# Mutating a minibinder against a GntR-family regulator

The target is a GntR-family transcriptional regulator from Lactobacillales.

Target sequence: MNILLSHKSNKPIYEQIKSQIKNSILSGQLIEGEPLPSIRKLAKDLEVSVITTKRAYEDLEAEGYVTSLVGKGTFVAKQEVGKLKESKIRQIEHHLEIVIEDAQVVGLSLENLQQLLKSKFKEE

Starting minibinder: SNKEAAKIFIELIDIADKRLNKMKDLEERYNFAKRFISNMTELIINMDDDDDDEEEEAYLSEVYDKLDKLYEKYEELQEELEKQKQQ

Structure prediction before any mutation:
Amino acid sequence: MNILLSHKSNKPIYEQIKSQIKNSILSGQLIEGEPLPSIRKLAKDLEVSVITTKRAYEDLEAEGYVTSLVGKGTFVAKQEVGKLKESKIRQIEHHLEIVIEDAQVVGLSLENLQQLLKSKFKEE
Amino acid sequence: SNKEAAKIFIELIDIADKRLNKMKDLEERYNFAKRFISNMTELIINMDDDDDDEEEEAYLSEVYDKLDKLYEKYEELQEELEKQKQQ
């Protein structure tokens, strides 16, 4: 599992850890029942505090992505297929609404936004 | 052993929490909590680990829970200190 942290981001480090693990689960890179590293191992590997890692894991468990088993560690939880995908699509729609509002402020047209979107897909 | 280390860490966190509650000065409480949490996270990371299996996680689970509760107090102290400086 590869996690890349940015200290220049406006997101807290634990949010970066959480979102990257969440995306790995949603993409199928981490599957149901697969173990996550121990809190100490991940904190050591990423050079962050154990508190940061613990909070990321707790948030993931609260959102239903992982399950902690006492004495066994943390594992990818059973996912409700479709509901997670629908939730992600709604999140994308919300972000598009914000993009459109900002575009209207600076006078960007639909065609301008389409070209920006095409450019961003090519960079990935 | 990591079990014995975890028991010591729990006692240290409990002692620090009691001491923090008795302190009166807001800035001193903040600095004490900050230094203690930093020191504890360093000790946990630098423990010897011949066997980082399931038993280690179980022993450290309570340590993490107690340390996180102390960190919540640290966050509250930070907020309170910022409010005072804006007055």

Every structure and outcome here is computed rather than measured, with binding predicted from a model's assessment of the interface.

## 1. Y64L

Binder Y64, in helix 3, rests against target I39, V50 and K54. Leucine here is predicted to destabilize the complex greatly, and the mutation is dropped. The model cannot place the mutant reliably, so its contacts are unknown. Leucine is hydrophobic, but probably cannot replace the broad aromatic ring.

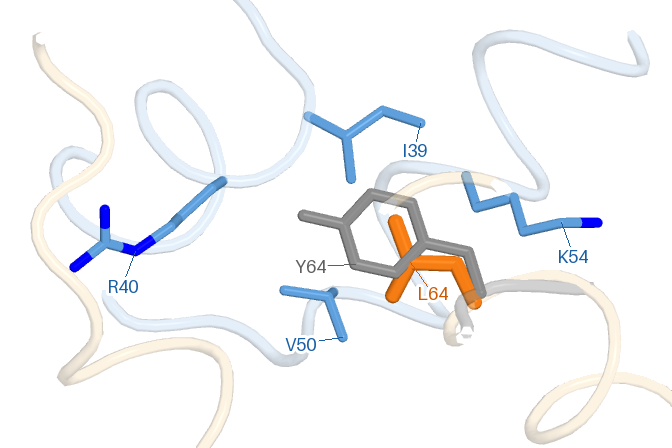
Y64L beside target I39, V50 and K54, with the old side chain gray, the new one orange and target residues blue. In every panel, a dashed line is a polar contact in that particular model; the text goes by what most predictions agree on, which may be fewer bonds.

## 2. A58L

The binder's small A58, also in helix 3, just grazes target G71. The leucine design comes out far behind the start in the prediction, with no dependable binding geometry. There may be too little room for a larger side chain beside this target loop.

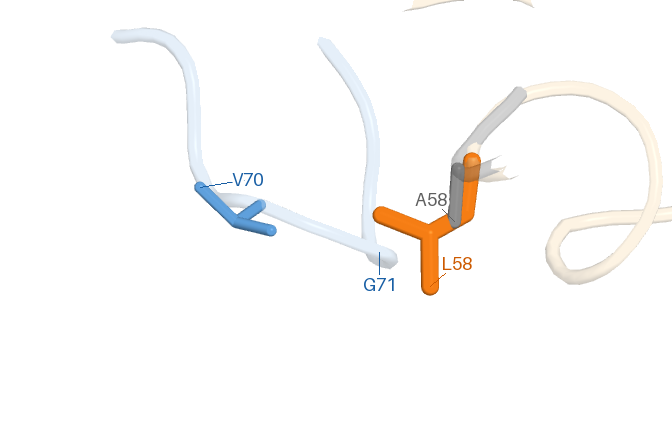
A58L with target V70 and G71.

## 3. E56N

Binder E56, in helix 3, has no lasting contact with the target. With the shorter, neutral asparagine, the design underperforms badly in silico. Its placement becomes uncertain, and the contacts do not explain why.

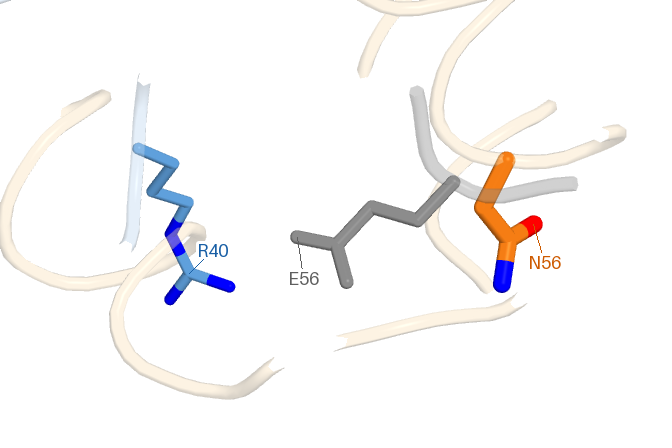
E56N with target R40.

## 4. I44L

In binder helix 2, I44 leans on target V50 and makes a backbone hydrogen bond to target R40. Its isomer leucine is expected to hurt severely. No clear docking emerges. Both residues offer the same backbone groups and similar bulk, so side-chain shape is the likely cause.

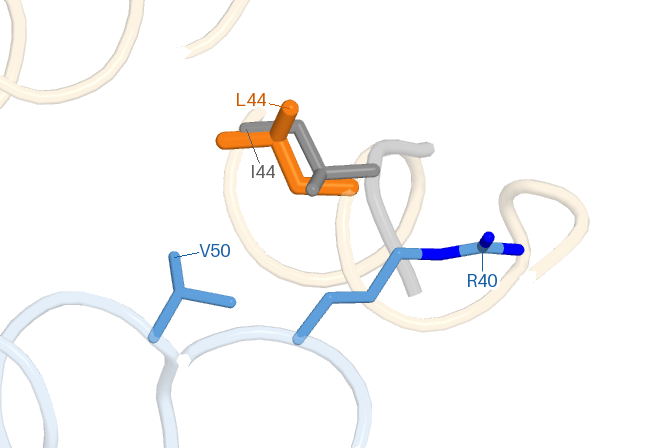
I44L with target R40 and V50.

## 5. E75T

Binder E75, in helix 3, forms a salt bridge with target R55. Threonine comes out behind in the prediction. The modelled arrangement is unreliable, but a short, neutral side chain cannot form that ion pair, which plausibly accounts for the loss.

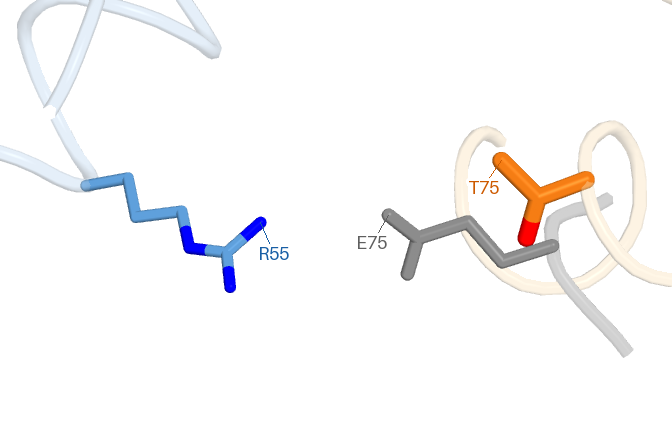
E75T with target R55.

## 6. E57S

Early in binder helix 3, E57 only brushes target S38. The mutation to serine is predicted to destabilize the complex strongly. The binder's position is left in doubt, an effect that so faint a contact does little to explain.

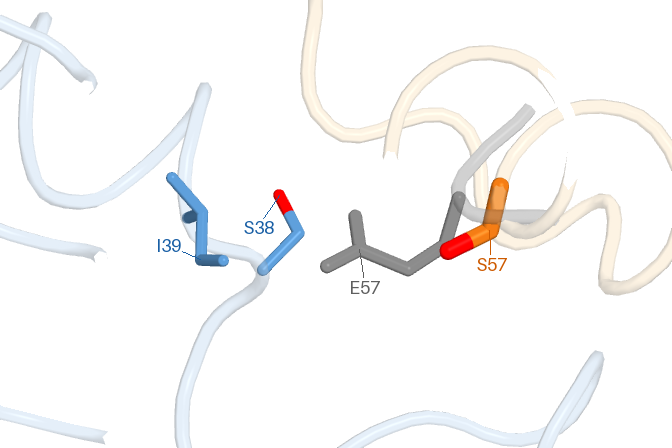
E57S with target S38 and I39.

## 7. Y71Q

The ring of binder Y71, in helix 3, lies against target I51 and R55. In silico, glutamine underperforms by a wide margin and yields no trustworthy complex. A flexible amide is probably a poor substitute for a flat ring that can cover both a hydrophobic side chain and an arginine.

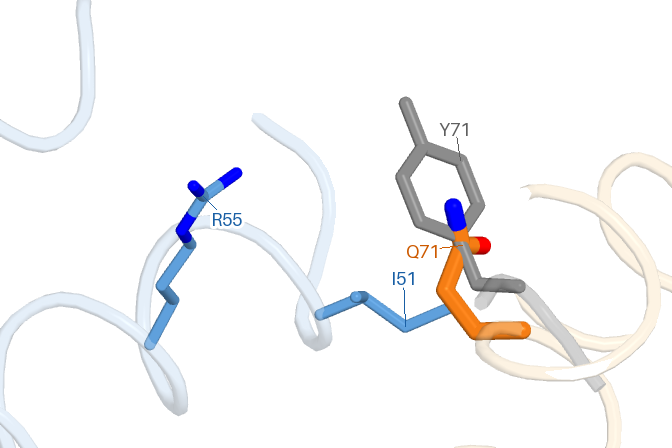
Y71Q with target I51 and R55.

## 8. D52A

Binder D52 sits in the acidic loop between helices 2 and 3, without a steady partner on the target. Alanine is expected to hurt a great deal. The model finds no convincing placement. No lost contact explains this, though the aspartate may shape the loop or help attract the target's basic residues.

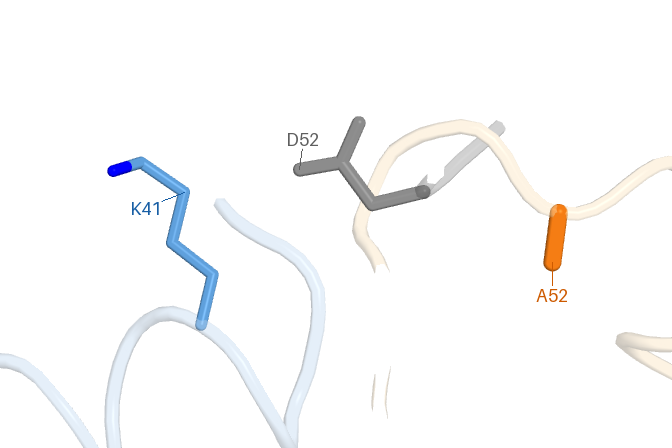
D52A with target K41.

## 9. E56D

This mutation keeps the charge of binder E56, which makes no persistent contact, and shortens it by a methylene group. The design falls far behind in the prediction, and its docking is unresolved. Since asparagine fares similarly, charge alone seems not to govern this helix position.

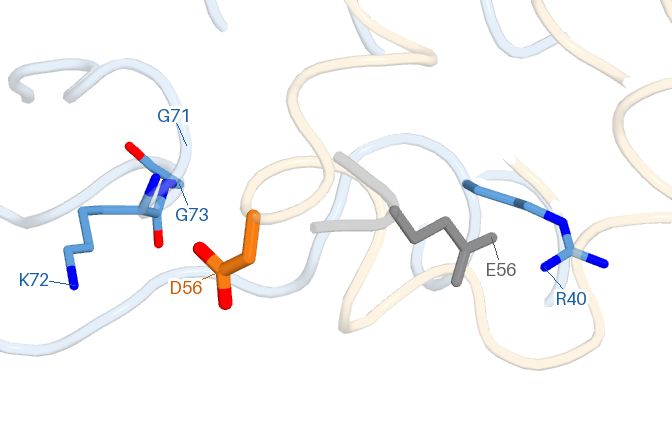
E56D with target R40, G71, K72 and G73.

## 10. E75W

A bulky tryptophan replaces binder E75, the salt-bridge partner of target R55. The predicted result is a heavily destabilized complex, with no well-defined geometry. Like threonine, tryptophan removes the charge, and its size may add a further penalty.

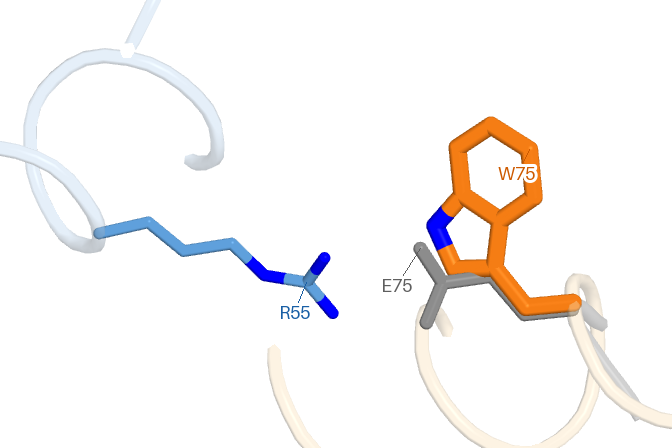
E75W with target R55.

## 11. L60M

Binder L60, in helix 3, does not consistently touch the target. With methionine, the design comes out about level in the prediction, and leucine is retained. Methionine finds no steady partner either, so this exchange of similar hydrophobic residues probably matters little to the interface.

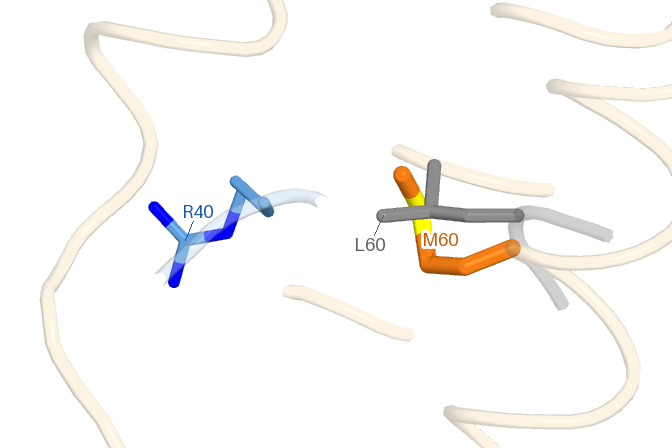
L60M with target R40.

## 12. E57I

Binder E57, with its glancing contact to target S38, now becomes a branched, hydrophobic isoleucine. This design underperforms in silico, leaving the start as the best design so far. Its contacts cannot be assigned with confidence. Both isoleucine and serine remove a negative charge, which may be useful near this basic target surface.

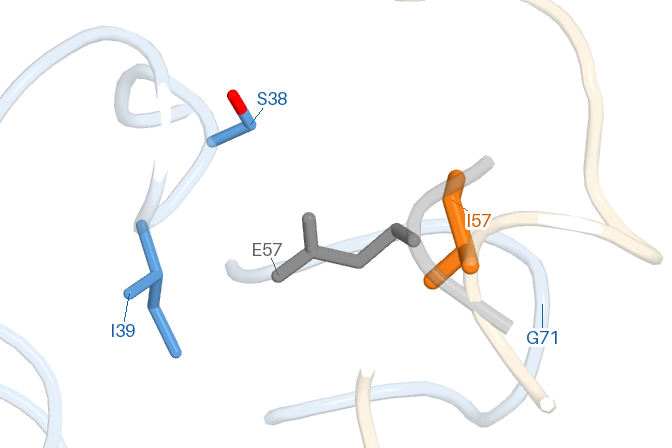
E57I with target S38, I39 and G71.

## 13. I45Q

Binder I45, in helix 2, nestles against target A43, K44 and V50. Glutamine is expected to hurt considerably, and the model settles on no clear binding mode. A polar amide probably suits these nonpolar side chains and the lysine's hydrocarbon stem poorly.

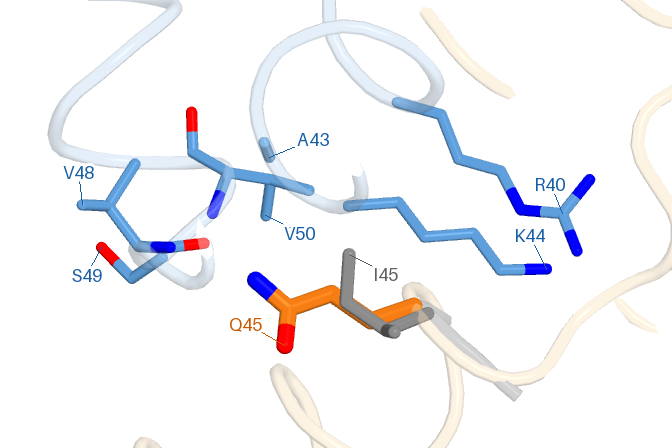
I45Q with target A43, K44 and V50.

## 14. E56S

A small, neutral serine replaces binder E56, which has no regular target partner. This design far outperforms the start in silico and becomes the best design so far.

S56 makes no steady contact either, but the interface changes elsewhere. Binder D52 gains a salt bridge with target R40, while binder I44 loses its backbone hydrogen bond to the same arginine. Serine near the start of helix 3 may let the preceding acidic loop settle differently around R40. Neither losing the charge nor shortening the side chain is a sufficient explanation, given the results for asparagine and aspartate.

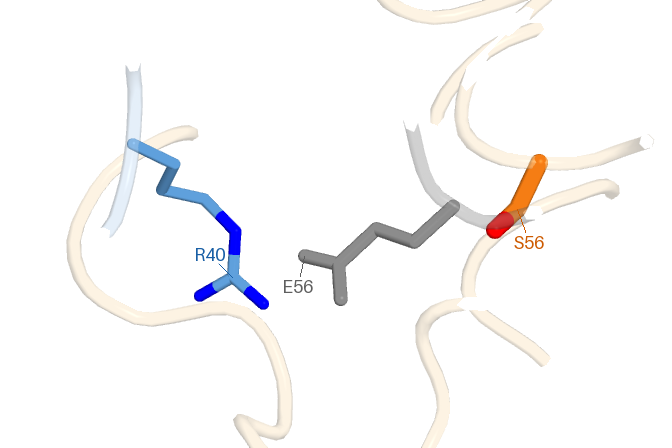
E56S with target R40.

## 15. Y64L

With E56S carried forward, leucine again replaces binder Y64, whose ring covers target I39, V50 and K54. The design comes out far behind the best design so far in the prediction, so tyrosine stays. This time the complex can be modelled, and L64 touches the same target residues. Having the same neighbors need not mean fitting as well: the smaller leucine probably covers the patch less completely.

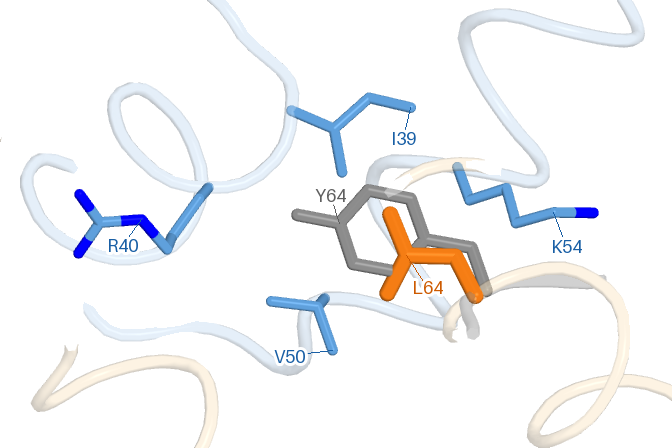
Y64L with target I39, R40, V50 and K54.

## 16. T41N

In the E56S design, binder T41 in helix 2 only skims target S49, V50 and I51. Asparagine is predicted to stabilize the complex, and the mutation is kept. N41 sits against S49 and forms a hydrogen bond to the backbone of V50. Its amide extends farther than threonine's hydroxyl, which likely turns a loose approach into a specific polar contact.

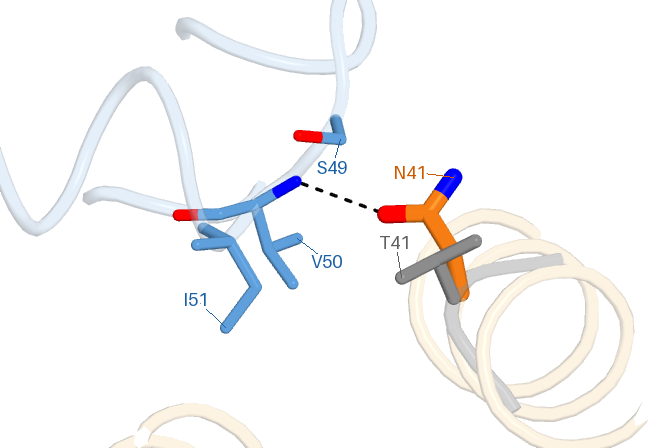
T41N with target S49, V50 and I51.

## What the target wants from a binder

The best design overall carries T41N and E56S. It comes out far ahead of the start in the prediction, with a confidently modelled interface.

Final sequence: SNKEAAKIFIELIDIADKRLNKMKDLEERYNFAKRFISNMNELIINMDDDDDDEESEAYLSEVYDKLDKLYEKYEELQEELEKQKQQ

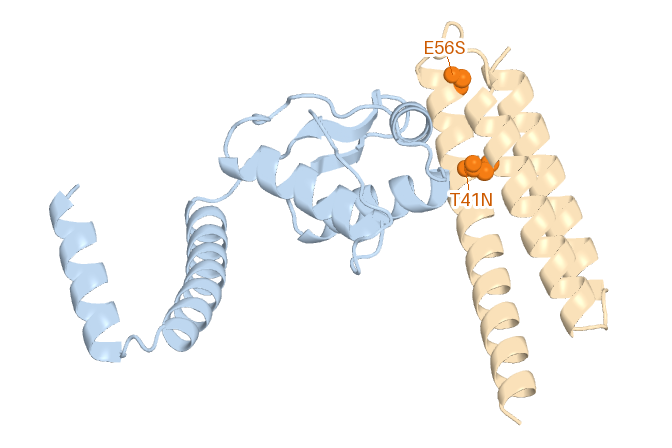
The final complex, with the target pale blue, the binder pale orange and the T41N and E56S side chains as orange spheres.

The predictions favor well-fitted hydrophobic cover for target I39, A43, V50 and I51. The binder supplies it with I44 and I45 in helix 2 and with Y64, Y71 and the untested L67 in helix 3. Beside this patch, asparagine at binder position 41 adds a hydrogen bond to the target backbone.

They also favor acidic partners for the target's basic residues. In the binder loop, D49 pairs with target R40 and K44, while D52 and the backbones of M47 and D48 also engage R40. Along binder helix 3, D65 and D68 pair with target K54, and D68 and E75 with target R55. At binder position 56, serine is preferred over glutamate, aspartate and asparagine, apparently through an indirect effect.

The predictions argue against replacing the aromatic rings at binder positions 64 and 71, altering the branching at 44, adding polarity at 45, adding bulk at 58, or removing the acids at 52, 57 and 75. Most of these mutations are assessed only in the starting design, where even residues with little or no target contact can strongly affect predicted binding.